# Tuning a minibinder against a Clostridium Mrr domain protein

The target is a restriction endonuclease type IV Mrr domain-containing protein from Clostridium.

Target sequence: MKIDSILRILDKNCKVKGVEYNILEKDYNSILVHLKGKYKENLFKYHRIDMVFKEDYEEFLNAMKNQGINKGIYITTGVFEAGLHKRENRTWFFKKIVLEDYRYFFKRQLGLKGRVSDLFKNKKINFYKYLPD

Starting binder sequence: MSEAAENFFHFLFALFVNFVAQQLGEDDAEEYVLELRPGLSKKTAKKIVKLVLDFRASFSKEAEGATSGIDFEKLIEKRIKELGEEFEKILKSN

Computed backbone of the complex, before any changes:
Amino acid sequence: MKIDSILRILDKNCKVKGVEYNILEKDYNSILVHLKGKYKENLFKYHRIDMVFKEDYEEFLNAMKNQGINKGIYITTGVFEAGLHKRENRTWFFKKIVLEDYRYFFKRQLGLKGRVSDLFKNKKINFYKYLPD
Amino acid sequence: MSEAAENFFHFLFALFVNFVAQQLGEDDAEEYVLELRPGLSKKTAKKIVKLVLDFRASFSKEAEGATSGIDFEKLIEKRIKELGEEFEKILKSN
Repeated sequence: MKIDSILRILDKNCKVKGVEYNILEKDYNSILVHLKGKYKENLFKYHRIDMVFKEDYEEFLNAMKNQGINKGIYITTGVFEAGLHKRENRTWFFKKIVLEDYRYFFKRQLGLKGRVSDLFKNKKINFYKYLPD
Repeated sequence: MSEAAENFFHFLFALFVNFVAQQLGEDDAEEYVLELRPGLSKKTAKKIVKLVLDFRASFSKEAEGATSGIDFEKLIEKRIKELGEEFEKILKSN
């Protein structure tokens, strides 16, 4: 999905919920947004890429730190480098960071229940190659 | 492109069409279809949106009724093939 399409959806949802937002970074394949609710702040990233590496994730953590935000959502059309989920979810007691790869999108769009690891066993599918714009 | 690759492309396209429909509504989903495939008529785009919504509803119901013995990967492969066949029928009638 194109970044402009993601922004249109975000804008509509923010207007409906009364949430302000600032676009911190935007390029051809990613958008970084500070969501400012009345009592909640989130850093949101959508990243159109086949793999999110540790360096990308560390940039996101640094952005959270610089904005003073303790809640983050990082969504990719691809996958996260092995170990990122385990490591960060366990070591950040004062932060809640949600990492969602392409499997979470499929689960939601198909209305499936259960864990993504149980739904997509042993399959290395390069969905990134077949993504529509 | 192989038949399997085409079916997979239709499947991913359907998931994004469903996403737009759920977030913005069916009219915006039709516009999204036309933006990505500008050679289609509005009538054909409406048929695609309806196919996508019906596919998601039937898949969700089938998956909900599944017992622990069902292999979701086999279910997905079956439904991707069926969806691809319906997509091709609609595209041929454009």

However plausible they seem, the structures and binding effects described here are computed, not measured.

## Helices 4 and 1

What happens with the mutation E73->H, in the binder's helix 4? Binding is predicted to stay about the same. The glutamate only grazes target loop residues K121 and N122, and the histidine grazes N122 alone, so there seems to be little interaction to lose. The starting design remains the baseline, the best design so far, on which the next variant is built.

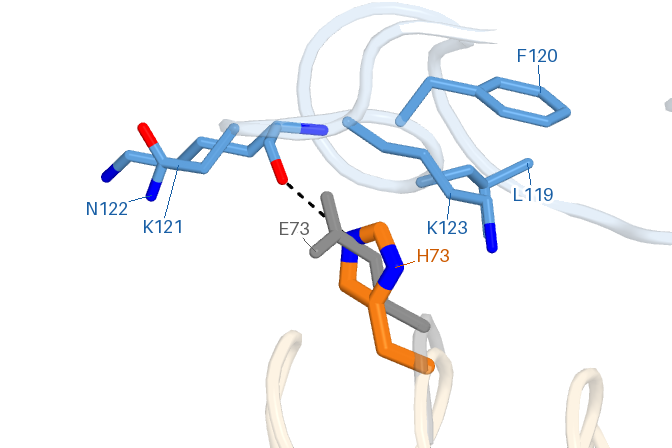
E73->H beside target K121 and N122, with the old side chain in gray, the new one in orange and target residues in blue. The close-ups each come from a single predicted structure, whose polar contacts are dashed; the discussion ignores those that don't recur across predictions.

How does the binder respond to F11->M and L15->T together, in helix 1? The pair is predicted to weaken binding and is not kept. In the baseline, binder F11 and L15 rest against target F106 and L110, and L15 also reaches F105 and Q109. The variant cannot be placed reliably on the target. Losing a ring and adding a short polar side chain probably leaves this hydrophobic patch poorly covered, though either mutation could be responsible.

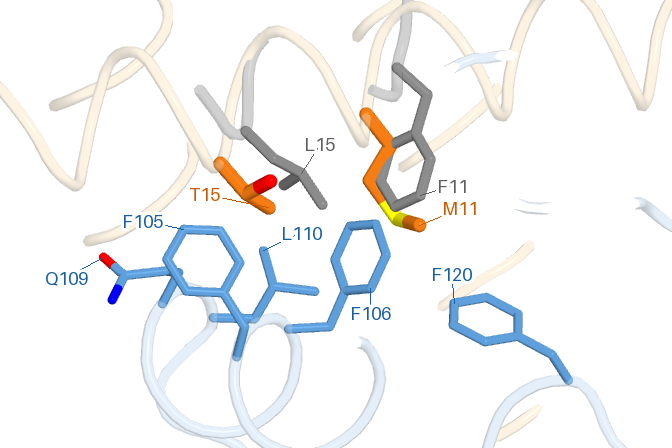
F11->M and L15->T, with target F105, F106, Q109 and L110.

What about F8->I, earlier in the same helix? It is predicted to strengthen binding, and this variant becomes the baseline. Isoleucine packs against target F127 and Y130, as the phenylalanine does. Elsewhere, binder F9 now meets target P132, binder L12 meets L131, and binder E73 meets N122. A smaller hydrophobic side chain may let its neighbours settle closer.

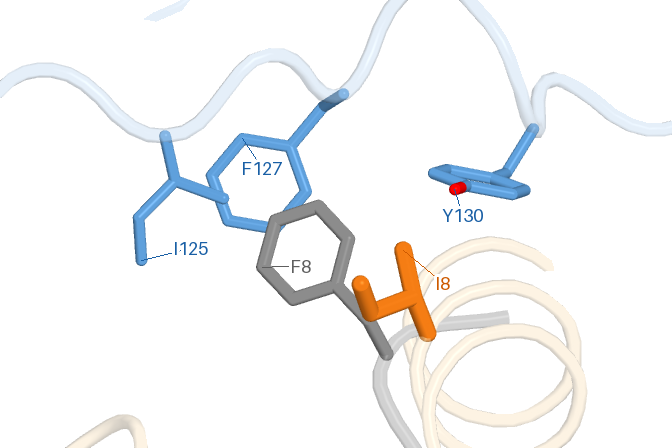
F8->I, with target I125, F127 and Y130.

At the far end of helix 1, what does L24->N do? The predicted effect is positive, and the mutation is carried forward. Asparagine keeps the leucine's packing against target I9 and K12 and adds a hydrogen bond to target N13, suggesting that an amide suits this partly polar spot. Binder L12 and F13 also gain contact with target P132, and binder Y32 forms a hydrogen bond to the backbone of target D133.

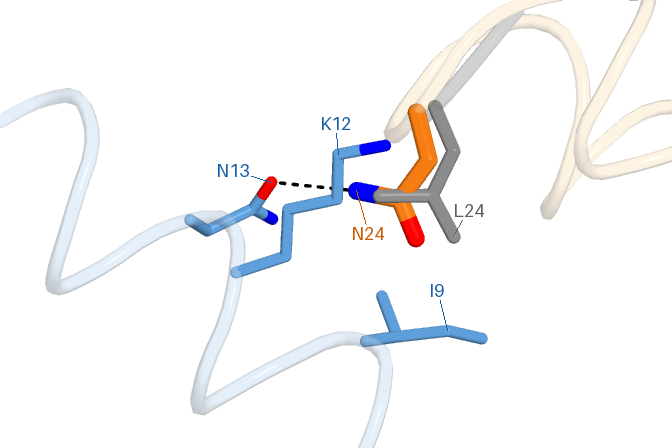
L24->N, with target I9, K12 and N13.

## Aromatic residues of helices 1 and 2

Suppose helix 1 takes both F9->Q and F19->E: what follows? The pair is predicted to destabilize the complex greatly, so the baseline stands. Binder F19 lies among target M1, I9, F105 and Q109. Glutamate forms a salt bridge with R108 and hydrogen bonds with Q109, but gives up the packing on I9 and F105. Meanwhile, binder position 9 shifts from target P132 to Y130, and binder F13, Y32 and L36 lose contacts with target P132 or D133. The new polar bonds apparently cannot repay the combined losses.

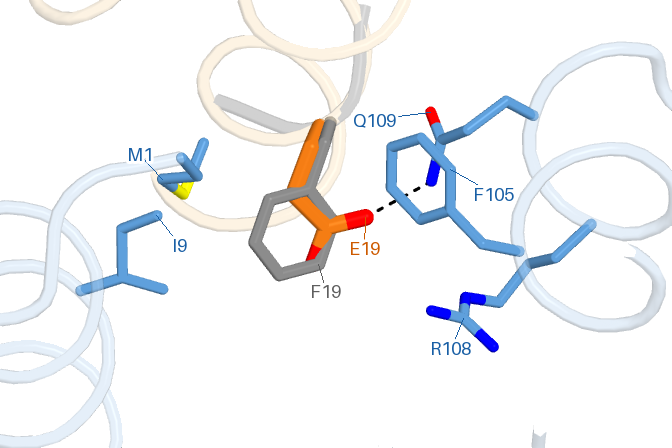
F19->E, with target M1, I9, F105, R108 and Q109.

How does F19->R fare by itself? It is predicted to be very harmful and is set aside. No dependable bound arrangement emerges, so the arginine's contacts are unknown. A charged group is probably a poor substitute for a ring lying against the nonpolar target side chains M1, I9 and F105.

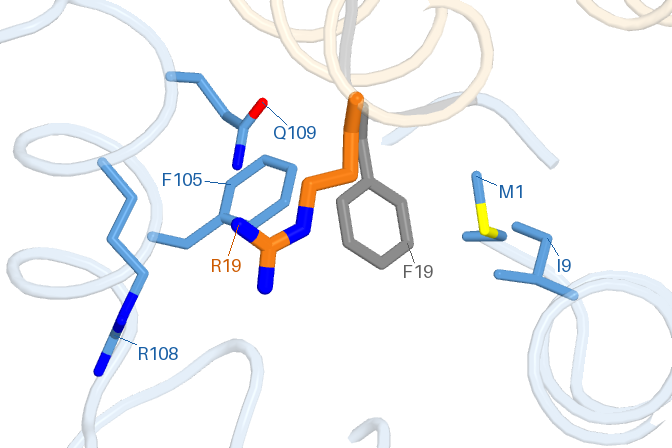
F19->R, with the variant laid onto the earlier design's pose near target M1, I9, F105, R108 and Q109.

In helix 2, what comes of removing a hydroxyl with Y32->F? The predicted effect is negative, and the tyrosine stays. The ring still touches target M1, but it can no longer hydrogen bond to the backbone of target D133. Binder L36 also loses contact with D133, and binder I76 with target F120. In this baseline, the hydroxyl may help hold the target's C-terminal end.

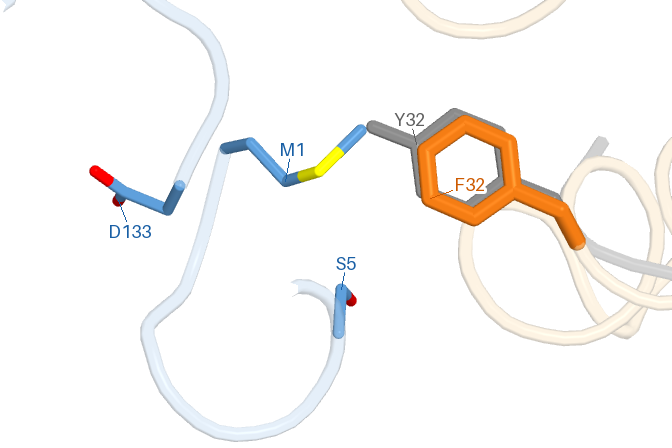
Y32->F, with target M1, S5 and D133.

## Around the target's loops

What if E64->G, in a binder loop, is combined with I76->L in helix 4? Together they are predicted to stabilize the complex, and both enter the baseline. The glutamate only brushes target K113, and glycine makes no lasting contact. Leucine rests on target F120, just as isoleucine does. Binder F11 loses its contact with target F127, and binder N18 its hydrogen bond to the backbone of target Q109. These contacts do not explain the gain.

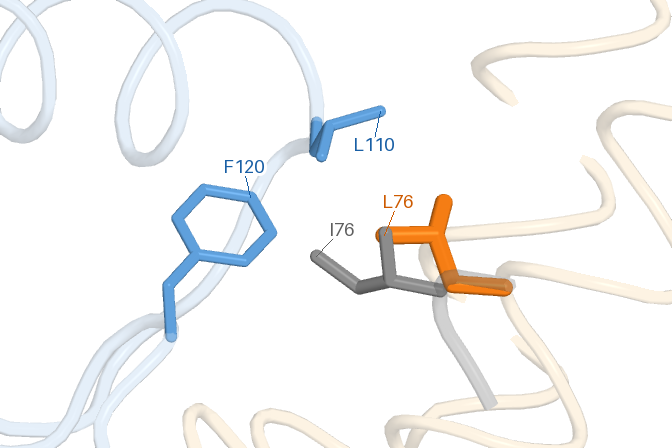
I76->L, with target L110 and F120.

Back at binder position 73, what does E73->W bring? It is predicted to be harmless but no help, and it is not adopted. In this baseline, the glutamate touches target N122 and hydrogen bonds to its backbone. Tryptophan instead bonds to the backbone of L119 and lies against F120, K123 and I125. Binder L76 moves from target F120 to L110, and binder Y32 loses its bond to D133. Gains and losses may cancel, or, as the histidine variant also suggests, this side chain may matter little.

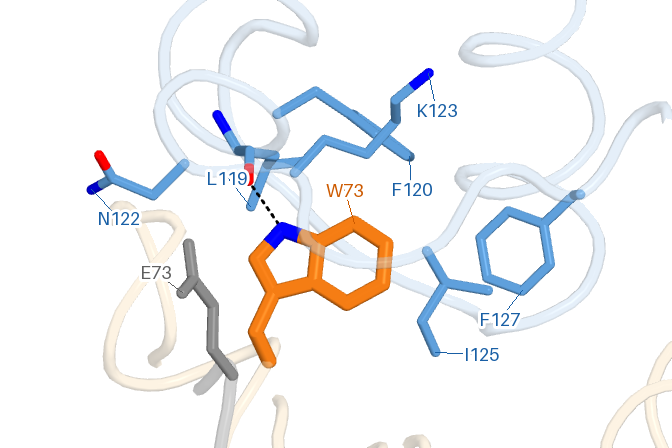
E73->W, with target L119, F120, N122, K123 and I125.

What happens when a ring changes places in helix 1, through A5->F and F9->A? The exchange is predicted to weaken binding, leaving the baseline as it is. Phenylalanine at position 5 reaches only target Y130, which the alanine already touches. Alanine at position 9 loses target P132 and just skims Y130, while binder L12 and F13 also part from P132. Uncovering that proline is a plausible cost, although the variant does not separate the two mutations.

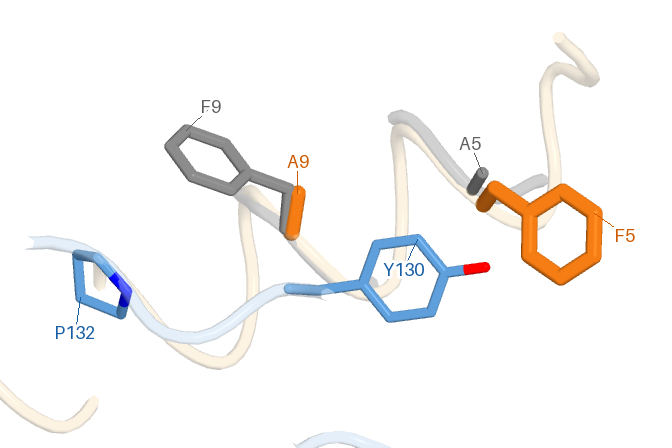
A5->F and F9->A, with target Y130 and P132.

How about F13->I in helix 1 with F72->M in helix 4? This pair is predicted to be helpful and becomes part of the baseline. Isoleucine keeps the contact with target P132, and methionine those with target L112 and L119. Binder F11 regains target F127, while binder Y32 and L36 lose their hold on D133 and binder L76 its packing on F120. The nonaromatic side chains may fit these hydrophobic spots more easily, but neither can be credited alone. The bond from Y32 evidently is not essential in every setting.

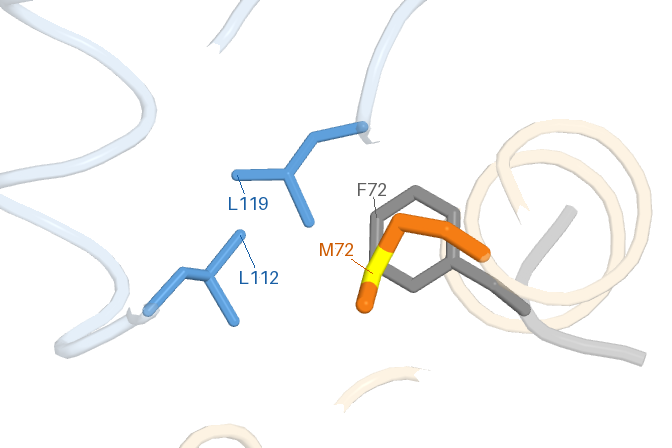
F72->M, with target L112 and L119.

What is the effect of L36->Y, in helix 2? Predicted binding is essentially unchanged, so the leucine stays. It has only a glancing contact with target D133, and tyrosine finds no steady partner. The position seems too peripheral for a larger side chain to add anything.

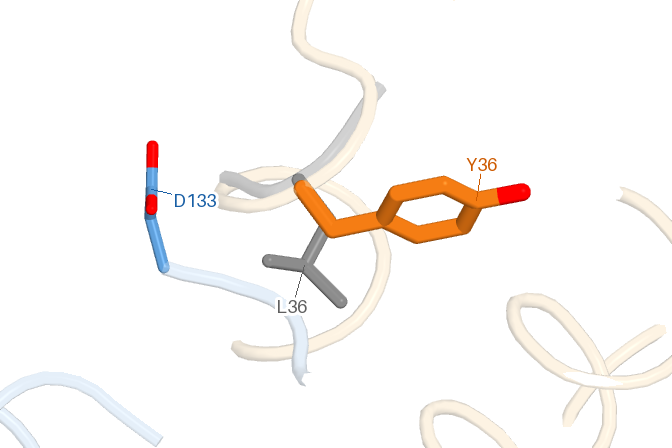
L36->Y, with target D133.

## Phenylalanines of helices 1 and 3

How does an uncharged polar side chain do at binder position 19, with F19->Q? It is predicted to weaken binding sharply and is dropped. Glutamine only grazes target M1, I9 and Q109, losing F105 and the hydrogen bond from its own backbone to Q109. Binder L76 regains target F120, but that does not compensate. Together with the glutamate and arginine variants, this suggests that the site needs hydrophobic bulk, and that avoiding charge is not enough.

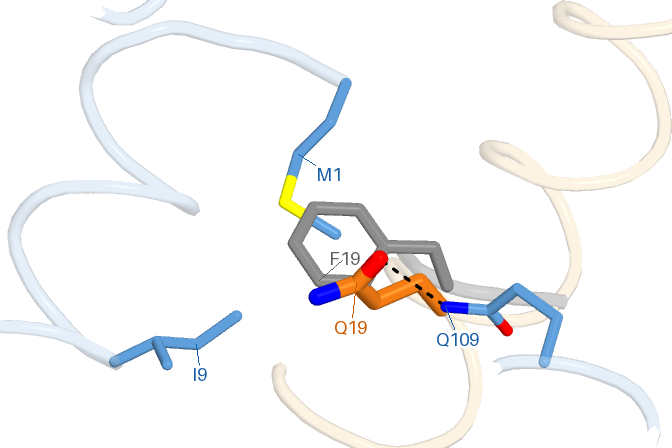
F19->Q, with the old binder laid onto the new pose near target M1, I9 and Q109.

In helix 3, what comes of adding a hydroxyl with F59->Y? The predicted effect is strongly negative, and the baseline keeps its phenylalanine. That ring sits against target L110 and L112, whereas the variant has no trustworthy placement. Leucine side chains cannot hydrogen bond, so the hydroxyl may be left without a partner, or it may simply lack room.

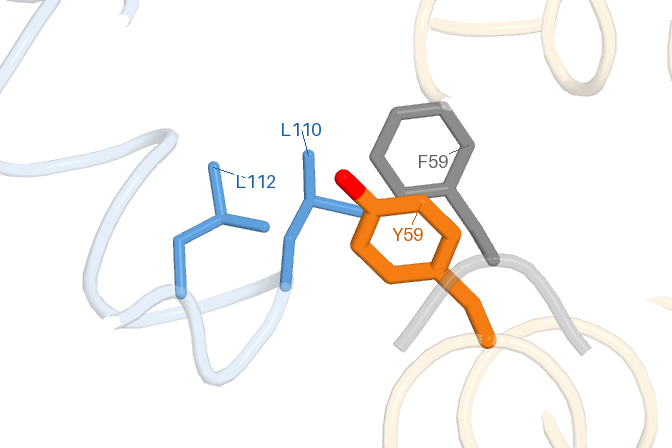
F59->Y, with target L110 and L112.

And F16->E, in the middle of helix 1? This mutation is predicted to destabilize the complex severely and is not kept. Binder F16 nestles among target M1, F105, L131 and P132. With glutamate, the binder's position becomes uncertain. The likely cause is the loss of the ring's packing, along with the cost of taking a charge out of water into nonpolar surroundings.

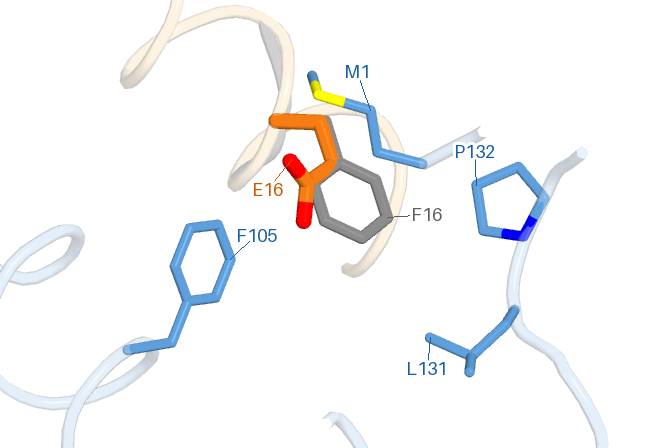
F16->E, with the variant laid onto the earlier design's pose near target M1, F105, L131 and P132.

## Sites across helices 1, 2 and 4

What results from lengthening two side chains, with A5->L in helix 1 and D28->E in helix 2? The combination is predicted to be very harmful, so neither is carried forward. Leucine still touches target Y130, and glutamate keeps the salt bridge to target K12 while also packing against it. Binder L36 gains target P132, but binder F9 and L12 lose it, and binder F11 loses F127. Extra bulk at position 5 might push helix 1 outward, which would also fit the A5->F variant, but neither enlargement is tested alone.

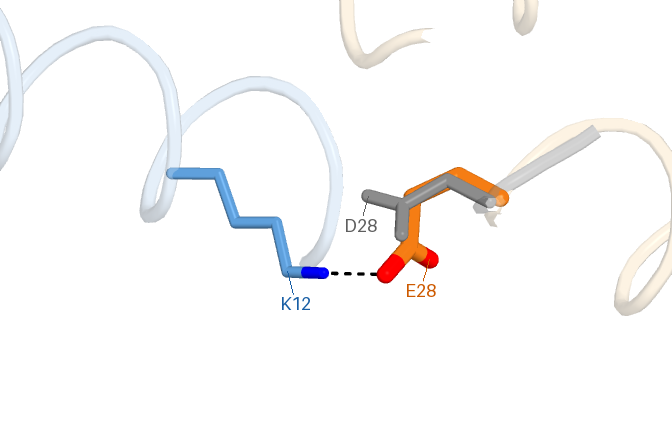
D28->E, with target K12.

What do N18->G in helix 1 and L76->I in helix 4 do together? They are predicted to weaken binding greatly, and the baseline is unchanged. There, binder N18 hydrogen bonds to the side chain and backbone of target Q109, while binder L76 lightly touches L110 and F120. The variant yields no reliable bound structure. Glycine cannot make those side-chain bonds and tends to loosen helices. Since earlier baselines tolerate I76, glycine is the likelier cause, though this remains an inference.

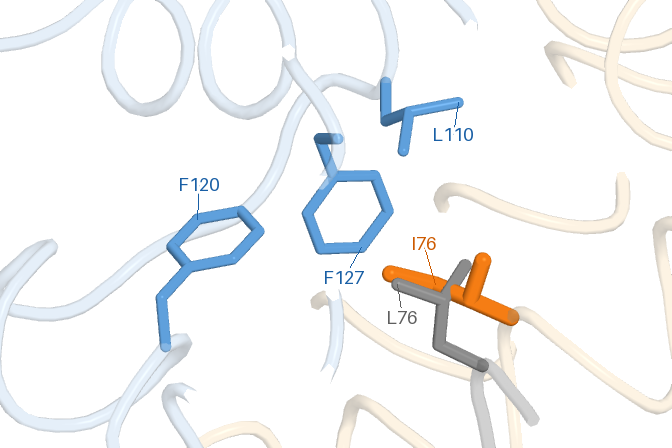
L76->I, with target L110, F120 and F127.

## The whole interface

The best design of the series carries F8->I, F13->I, L24->N, E64->G, F72->M and I76->L. It is predicted to bind far better than the starting design, and its interface is modelled with confidence.

Its sequence: MSEAAENIFHFLIALFVNFVAQQNGEDDAEEYVLELRPGLSKKTAKKIVKLVLDFRASFSKEAGGATSGIDMEKLLEKRIKELGEEFEKILKSN

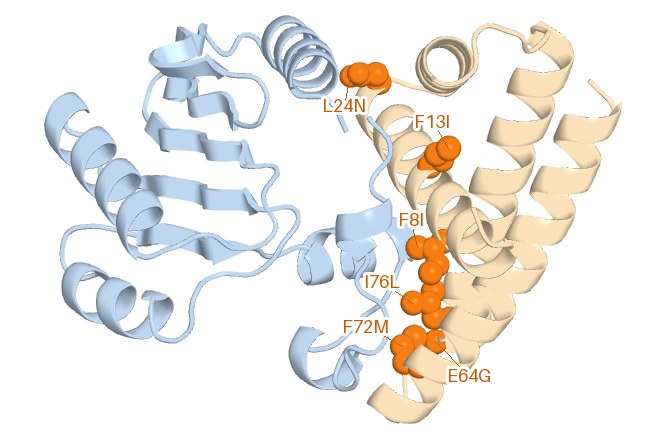
The final complex, with the target in pale blue, the binder in pale orange and the side chains that differ from the start as orange spheres.

The predictions favor a hydrophobic face along binder helix 1. F11, L12 and L15 cover the patch around target F106, L110 and F127, while F16 and F19 lie against target M1 and F105. Isoleucine is preferred to phenylalanine at binder position 8, and F9 and I13 keep target P132 covered. From helices 3 and 4, binder F59 and M72 supply nonpolar packing around target L112.

Polar side chains are favored where they have partners: binder N18 with target Q109, and binder N24 with target N13. The best design also retains salt bridges from binder D28 and E35 to target K12 and R8, respectively. Tyrosine is preferred to phenylalanine at binder position 32, while positions 36 and 73 are indifferent to the mutations tried.

Above all, the predictions argue against polar or charged replacements for binder F16 and F19, and against a hydroxyl on F59. Less certainly, because the evidence comes from paired mutations, they favor keeping position 5 small, preserving F11 and L15, and avoiding glycine at position 18.